Student: A phenylalanine near the N-terminus of the target, THEM6, presents its ring just where a helix gives way to a loop. I want to follow how a helical minibinder of 76 residues fits around it.

The target is: MIYLLLASFFKPRLPIVKPENALVMRVLPNDLDINIHMNNGRYLTICDLSRVDMFIRTGLAKTMYKEGWIPVVSEHTMKYKKPLNPFQKYEVTMQITGWDEKSFHMIHTFLVNGKVMAEGTSFGCVLSKSGVIPPEKVMETVTRRLEAKNAGR

The starting binder is: MEEEAPEIFRRMARALKRNDDEEAQRLKDELDDLVDEMHENGMYEELEELPFRMMRIIKEEGVSLRKIIRVFLGQN

This is the structural model for those sequences.
């Protein structure tokens, strides 16, 4: 957990428009349920790790921290096609596909050797003390921050 | 270069522990420049090991992980 968080700060940056990332992971004993497969709820935790990696690498995490904004997941769905077994190496990919007036839209895919084992979608809102920050404003703010950084170089 | 990054990070951790935020920020900037150089030079194995080395340094120096994250997020 801590390794993944720290590692994100040292990976290559991601573009802010339709970013994609991937994490390579392994099913650990603490991930398992009573059926000796990856617990269905654990997939959501792994998706959270994907979001943190993407937010750090796109500049969204820094922007939200500086603005005092909090990201929250308002909706998440998962479709489980094939179970992940103990110690199985898998890849989880994530993409921000777009947004509406209130939420960012994200897709998640769990893969073993290129084969889809599970897939899902999530909707994320950005909150401030005053309420929901529209995704368009979030994008304007991060873009402005990134442009100012490049200009000051 | 690969030994330089952990050493800069250790100095940053020590600065944070003594609440020297200006020095910590300066060292974070140095670390960022060095990491960029490591990427340009294709030092991928060294970059993959860096978080493990940093975790060990955090434990050895007794610095708050929260302070480390704050510095990393506080940079432009």
């Amino acid at each position: 957990m801590i390794y993944l968080l720290l590692a994100s700060f040292f990976k290559p940056r991601l573009p802010i428009v339709k970013p994609e990332n991937a994490l390579v992971m392994r099913v650990l004993p603490n991930d398992l349920d009573i059926n000796i497969h990856m617990n269905n709820g654990r997939y959501l935790t792994i998706c959270d790790l994907s979001r943190v990696d993407m937010f750090i690498r796109t500049g969204l995490a820094k922007t939200m921290y500086k603005e005092g904004w909090i990201p929250v997941v308002s909706e998440h769905t998962m479709k489980y096609k094939k179970p992940l077994n103990p110690f199985q190496k898998y890849e989880v990919t994530m993409q921000i596909t777009g947004w509406d007036e209130k939420s960012f839209h994200m897709i998640h895919t769990f893969l073993v050797n290129g084969k889809v084992m599970a897939e899902g979608t999530s909707f994320g809102c950005v909150l401030s003390k005053s309420g929901v920050i529209p995704p368009e404003k979030v994008m304007e703010t991060v873009t402005r921050r990134l442009e100012a950084k490049n200009a000051g170089r | 270069m690969e030994e330089e990054a952990p050493e800069i990070f250790r100095r940053m951790a020590r600065a944070l522990k003594r609440n020297d935020d200006e020095e910590a920020q300066r060292l974070k900037d140095e670390l960022d420049d060095l990491v960029d150089e490591m990427h340009e030079n294709g030092m991928y194995e060294e970059l993959e090991e860096l978080p493990f080395r940093m975790m060990r340094i955090i434990k050895e120096e007794g610095v708050s992980l929260r302070k480390i994250i704050r510095v990393f997020l506080g940079q432009n």

Tutor: That ring is the target's Phe10, initially touched by the binder's Val35, Met54 and Phe72. All structures and binding effects here, however believable, are computed rather than measured. Each design edits the template, meaning the best binder so far.

Student: What happens with leucine 73 to glutamine?

Tutor: It is predicted to be strongly deleterious. Leu73, in binder helix 4, rests against the target's Phe9, Ala61 and Tyr65, and with glutamine no reliable complex emerges. A polar amide probably suits that hydrophobic patch poorly.

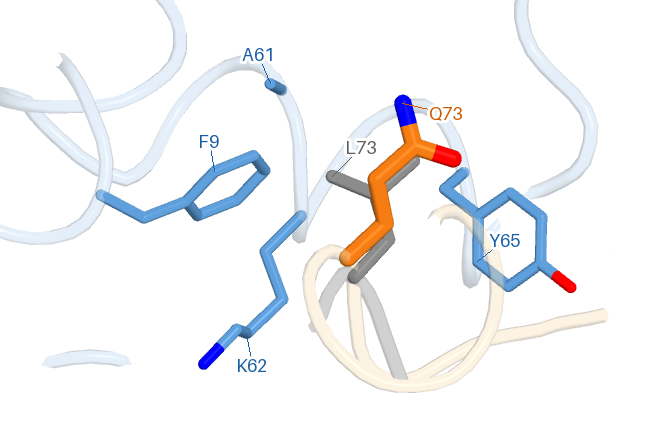
Leucine 73 to glutamine, overlaid on the earlier pose, with the old side chain gray, the new one orange, and target Phe9, Ala61, Lys62 and Tyr65 blue. Dashes in these pictures mark polar contacts in a single prediction; the text follows the consensus of the predictions, so the two can differ.

Student: And aspartate 29 to tyrosine, histidine 39 to leucine and leucine 65 to asparagine?

Tutor: This design is more likely to bind, by the model, and becomes the template. In helix 2, Leu39 gives up histidine's hydrogen bond to the target's Phe10 backbone but stays against Pro12, a reasonable nonpolar partner. Asn65 still meets target Ile2, and Tyr29 has no stable contact. No single edit can be credited.

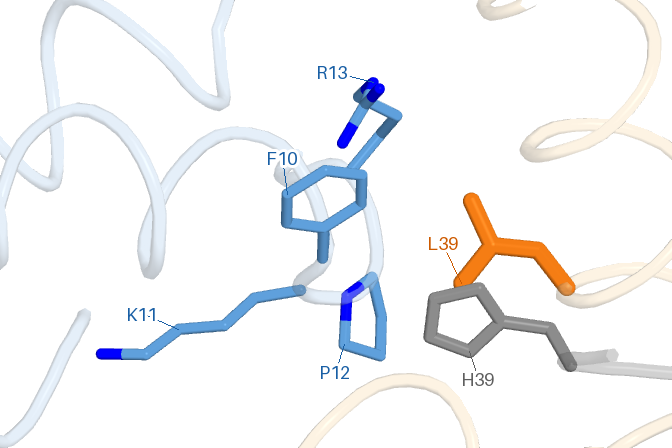
Histidine 39 to leucine, beside target Phe10, Lys11, Pro12 and Arg13.

Student: What about leucine 39 to glutamate, leucine 50 to isoleucine and asparagine 65 to methionine?

Tutor: Together they are predicted to be deleterious. Glu39 leaves target Pro12 and only grazes Lys11, while Ile50 keeps target Phe10 and Met65 adds target Leu6. Losing nonpolar packing on the proline may outweigh that gain.

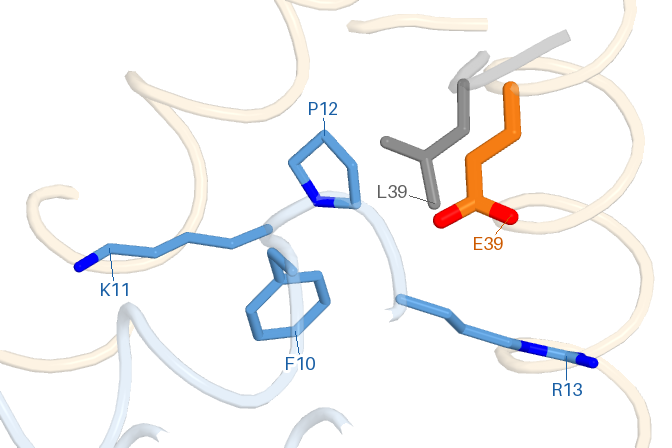
Leucine 39 to glutamate, near target Lys11 and Pro12.

Student: Aspartate 32 to asparagine, on its own?

Tutor: Binding becomes far less likely, by the model. The edit removes a negative charge from helix 2, and the binder cannot be placed with confidence. Asp32 has no consistent target contact in this template, so contacts do not explain it.

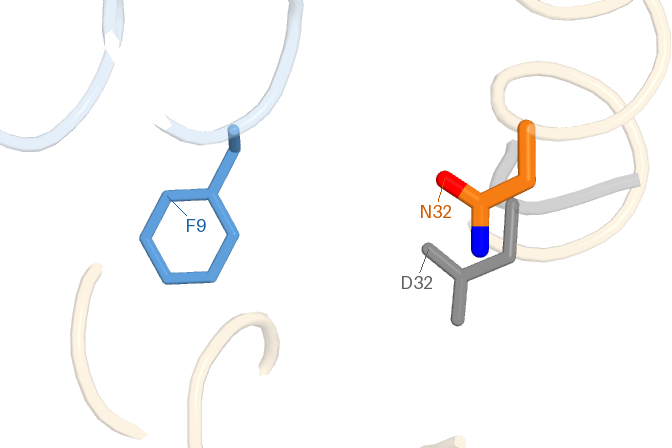
Aspartate 32 to asparagine, with target Phe9.

Student: How about aspartate 32 to glutamate, proline 51 to leucine and isoleucine 58 to serine?

Tutor: The prediction is strongly deleterious, with no dependable pose. Pro51, in helix 3, nestles among target Tyr3, Leu6, Ala7 and Phe10, where leucine may be too large. Ile58 only brushes the target, but either accompanying edit could contribute.

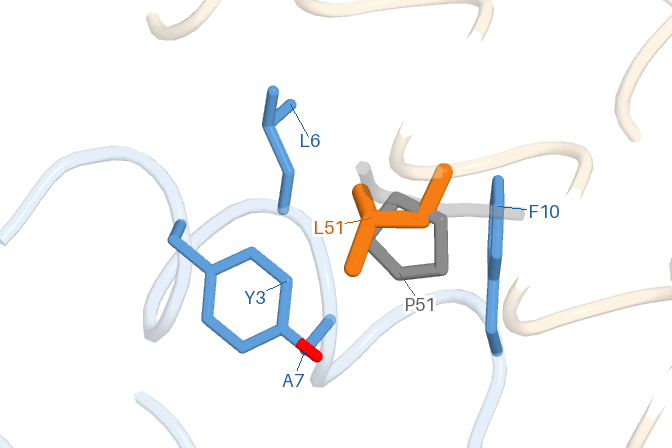
Proline 51 to leucine, among target Tyr3, Leu6, Ala7 and Phe10.

Student: What does phenylalanine 52 to glutamate do?

Tutor: It is predicted to be neutral, so the template stays. Packing against target Tyr3 dwindles to a light touch, while binder Ile69 picks up target Leu5. The ring at 52 seems dispensable here.

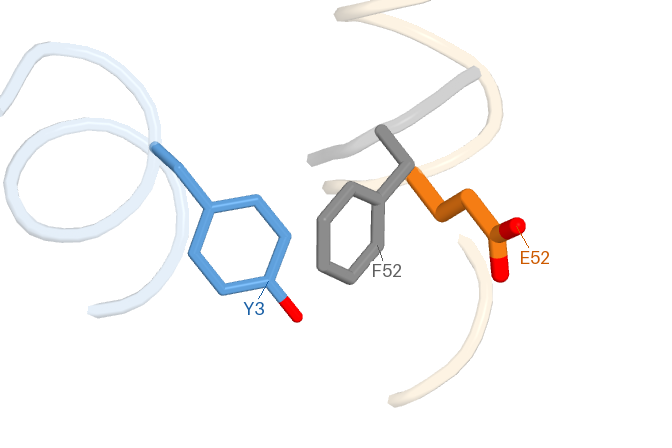
Phenylalanine 52 to glutamate, beside target Tyr3.

Student: And leucine 50 to glutamine, isoleucine 58 to leucine and isoleucine 69 to threonine?

Tutor: These are predicted to be strongly beneficial, and all three enter the template. Gln50 still lies against target Phe10, while Leu58 and Thr69 only skim the target's first helix. The pose shifts, bringing the binder's own Phe9 onto target Phe10, and its Tyr29 onto target Ala61 and Lys62. The gain may come from this repositioning more than from any one side chain.

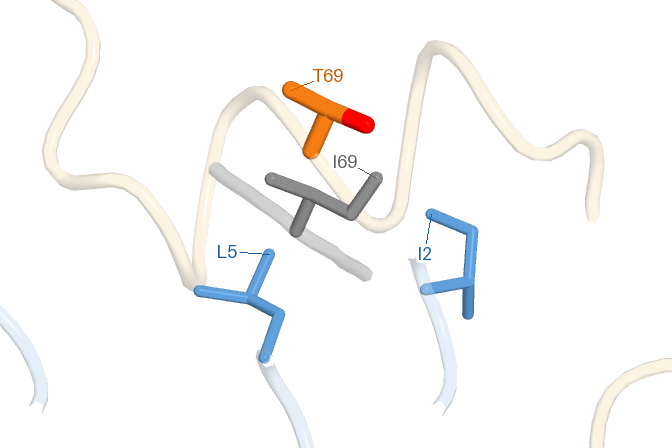
Isoleucine 69 to threonine, near target Ile2 and Leu5, with the old binder overlaid on the new pose.

Student: What of methionine 55 to leucine, phenylalanine 72 to isoleucine and leucine 73 to threonine?

Tutor: That design is less likely to bind, by the model. In the template, Leu73 now reaches target Leu5, Asp48 and Leu49, whereas the shorter threonine just grazes Val52. Leu55 loses target Tyr3, though Ile72 keeps the ring's partners. Thinner packing may be the cost, along with a lost salt bridge from binder Asp36 to target Lys62.

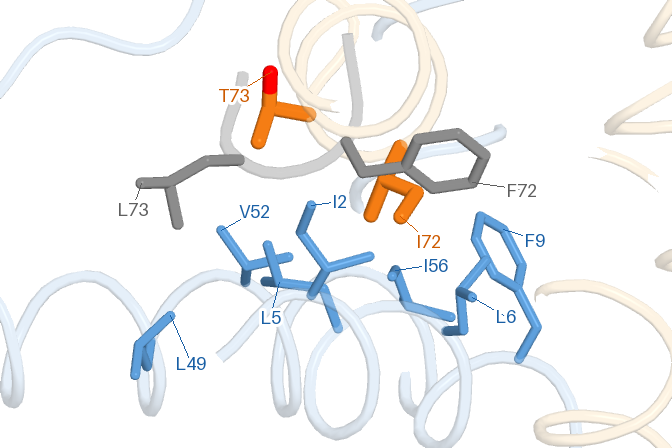
Phenylalanine 72 to isoleucine and leucine 73 to threonine, with target Leu5, Leu6, Phe9, Leu49 and Val52.

Student: Aspartate replaces the ring in tyrosine 29 to aspartate. How does that fare with leucine 39 to glutamine and asparagine 65 to serine?

Tutor: The combination is predicted to be highly deleterious. Tyr29's packing on target Ala61, Lys62 and Tyr65 gives way to a salt bridge with Lys66. Gln39 trades target Pro12 and Arg13 for a hydrogen bond to the Lys11 backbone, and Ser65 keeps target Ile2. Binder Asp32 and Asp36 also lose contacts. The new polar links apparently cannot compensate.

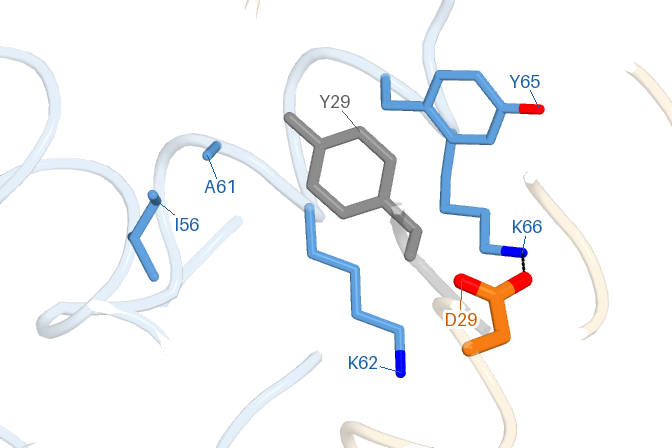
Tyrosine 29 to aspartate, with target Ala61, Lys62, Tyr65 and Lys66.

Student: What about leucine 27 to phenylalanine, phenylalanine 52 to glutamate and methionine 54 to alanine?

Tutor: By the model, binding is much less likely. Met54 covers target Leu6 and Phe10, while alanine scarcely reaches Leu6. Since Glu52 is neutral in an earlier template, the missing methionine is the likelier cause, although Phe27, with no stable target contact, might disturb the fold.

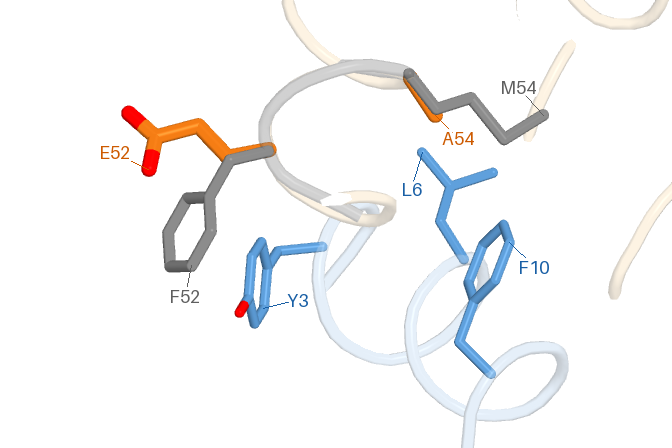
Methionine 54 to alanine and phenylalanine 52 to glutamate, with target Tyr3, Leu6 and Phe10.

Student: And leucine 31 to tyrosine, proline 51 to isoleucine and phenylalanine 52 to asparagine?

Tutor: They are predicted to be strongly deleterious, leaving no credible complex. Leu31 and Pro51 both touch target Phe10, and Phe52 touches target Tyr3. Larger residues at 31 and 51 may crowd the space around Phe10.

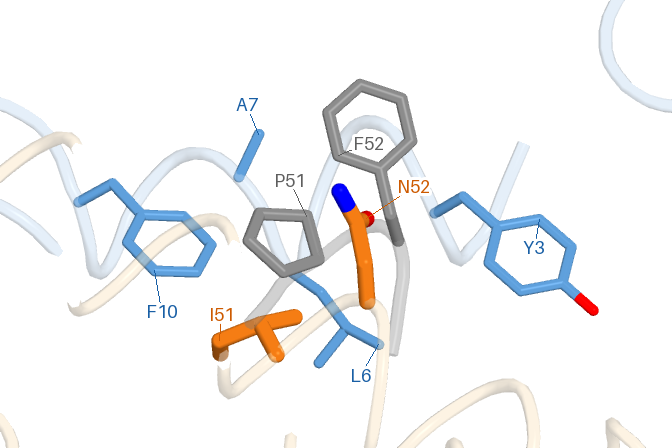
Proline 51 to isoleucine and phenylalanine 52 to asparagine, with target Tyr3, Ala7 and Phe10.

Student: Suppose we take glutamine 25 to glutamate, aspartate 32 to glutamate and leucine 39 to asparagine?

Tutor: The model makes this design far less likely to bind. In this template, Asp32 forms salt bridges with target Arg13 and Lys62, plus a backbone hydrogen bond with Arg13. Glutamate keeps only packing on Lys62, suggesting that length matters as well as charge. Asn39 loses hold of the target loop, while Glu25 stays on target Tyr65.

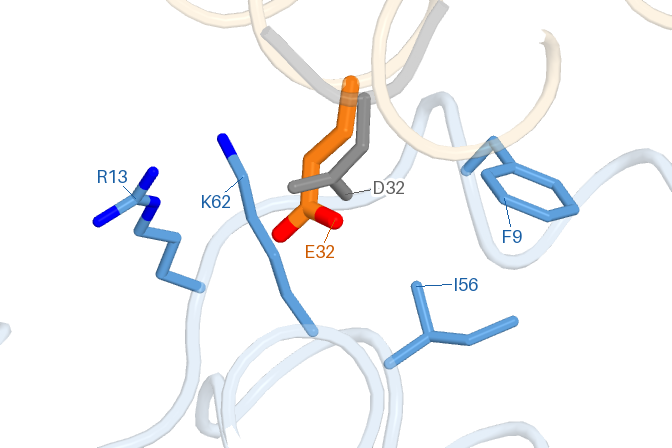
Aspartate 32 to glutamate, with target Arg13 and Lys62.

Student: What follows from tyrosine 29 to arginine, phenylalanine 72 to proline and leucine 73 to isoleucine?

Tutor: A strongly deleterious effect is predicted, without a trustworthy pose. Proline removes the ring lying on target Leu5, Leu6 and Phe9, and probably distorts helix 4 beside position 73. Arg29 would also bring positive charge toward target Lys62.

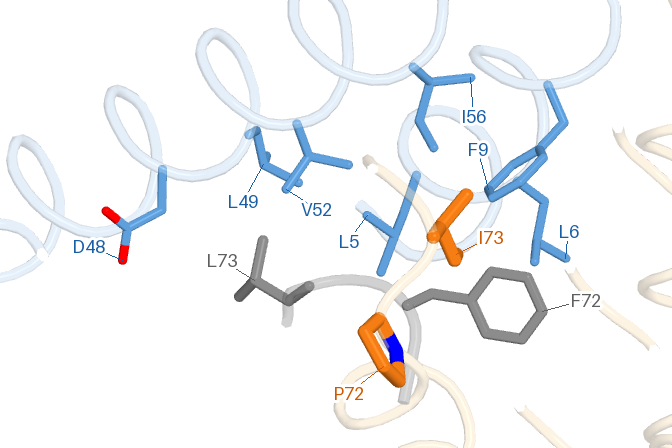
Leucine 73 to isoleucine and phenylalanine 72 to proline, overlaid on the earlier pose, with target Leu5, Leu6, Phe9 and Leu49.

Student: How does glutamine 25 to arginine fare?

Tutor: It is predicted to be beneficial and joins the template. Arg25, in helix 2, touches target Tyr65 less than glutamine does, while binder Gln75 gains target Ile70. These contacts do not clearly explain the improvement.

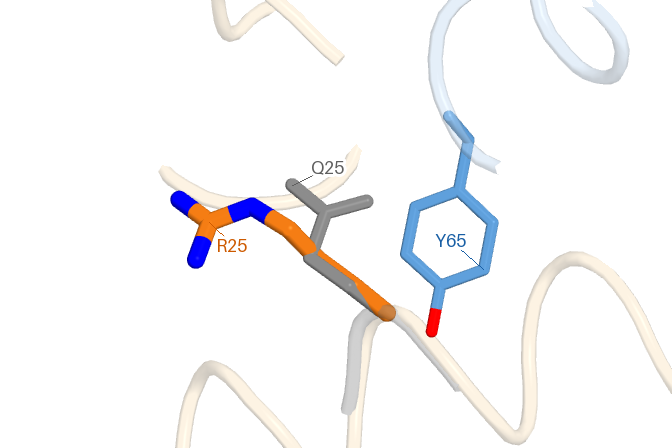
Glutamine 25 to arginine, beside target Tyr65.

Student: And leucine 39 to asparagine, leucine 47 to glycine and glutamine 75 to isoleucine?

Tutor: This design is much less likely to bind, by the model, and its placement is uncertain. The original residues cover target Pro12 and Arg13, Phe10, and Ile70, respectively. Losing both leucines plausibly strips away nonpolar surface, and glycine may loosen helix 3.

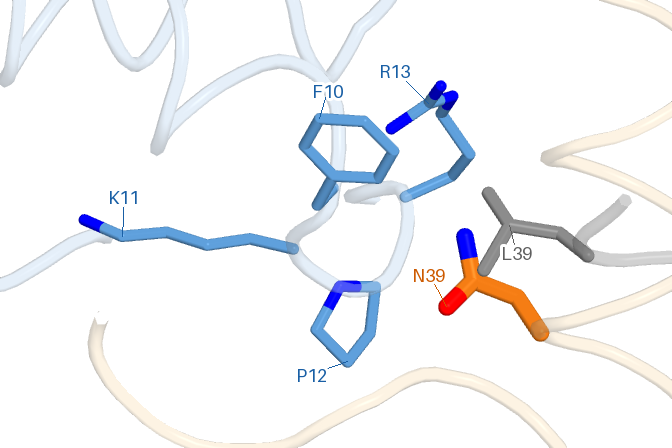
Leucine 39 to asparagine, near target Pro12 and Arg13.

Student: What about lysine 28 to alanine, leucine 39 to isoleucine and phenylalanine 72 to arginine?

Tutor: The set is predicted to be highly deleterious. Arg72 abandons target Leu5, Leu6 and Phe9, Ile39 loses the target loop, and the pose shifts, though Ala28 retains target Phe9. That oily patch probably tolerates a charge poorly.

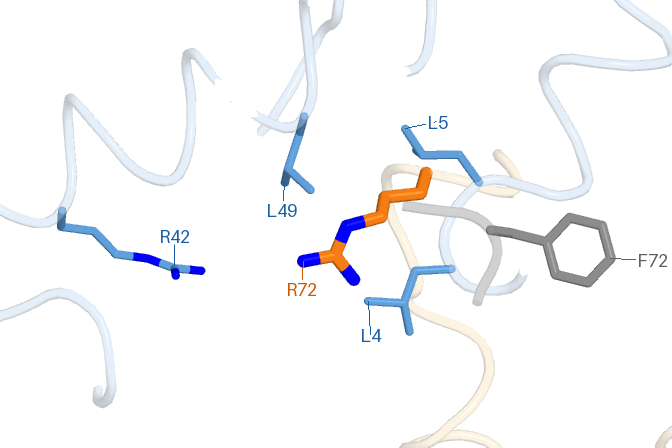
Phenylalanine 72 to arginine, near target Leu4, Leu5, Arg42 and Leu49, with the old binder overlaid on the new pose.

Student: And glutamine 50 to isoleucine?

Tutor: Binding is far less likely, by the model. Gln50 lies against target Phe10, and isoleucine yields no reliable pose. Both leucine and isoleucine reach that ring in earlier designs, so isoleucine's branching near the backbone may fit poorly in this particular arrangement.

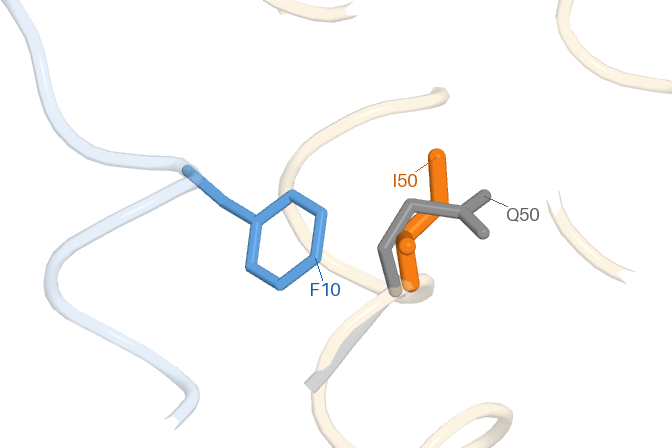
Glutamine 50 to isoleucine, beside target Phe10.

Student: Which design comes out best overall?

Tutor: The template carrying Arg25, Tyr29, Leu39, Gln50, Leu58, Asn65 and Thr69. By the model, it is far more likely to bind than the start, and its interface is predicted with confidence.

Its sequence is: MEEEAPEIFRRMARALKRNDDEEARRLKYELDDLVDEMLENGMYEELEEQPFRMMRILKEEGVSNRKITRVFLGQN

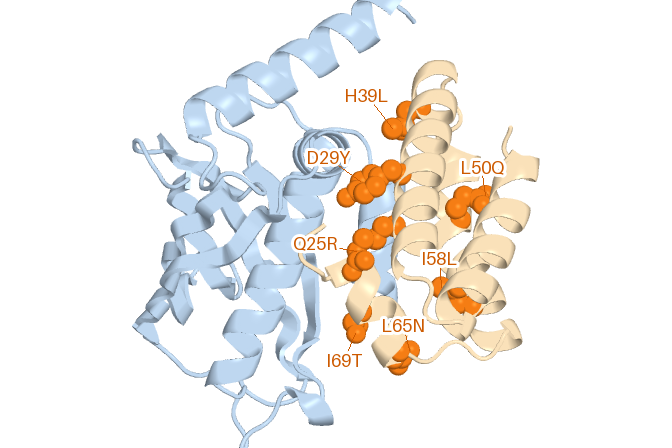
The final complex, with the target pale blue, the binder pale orange and side chains that differ from the start as orange spheres.

Student: So what does this target want from a binder?

Tutor: The predictions favor a close, mostly nonpolar fit around target Phe10, from binder Phe9, Leu31, Val35, Leu47, the compact Pro51 and the long Met54, with glutamine at 50. They favor large hydrophobic residues at binder 72 and 73 against the target's first helix, leucine at 39 against target Pro12, and tyrosine at 29 against target Ala61, Lys62 and Tyr65. Alongside, short acidic side chains at binder 32, 33 and 36 meet the basic patch of target Arg13, Lys62 and Lys149.

They disfavor charge or proline at 72, polar residues at 39 or 73, extra bulk at 51 and truncation at 54, though most of that evidence comes from combined edits. The clearest things to avoid, each predicted to be strongly deleterious alone, are glutamine at 73, asparagine at 32 and isoleucine at 50.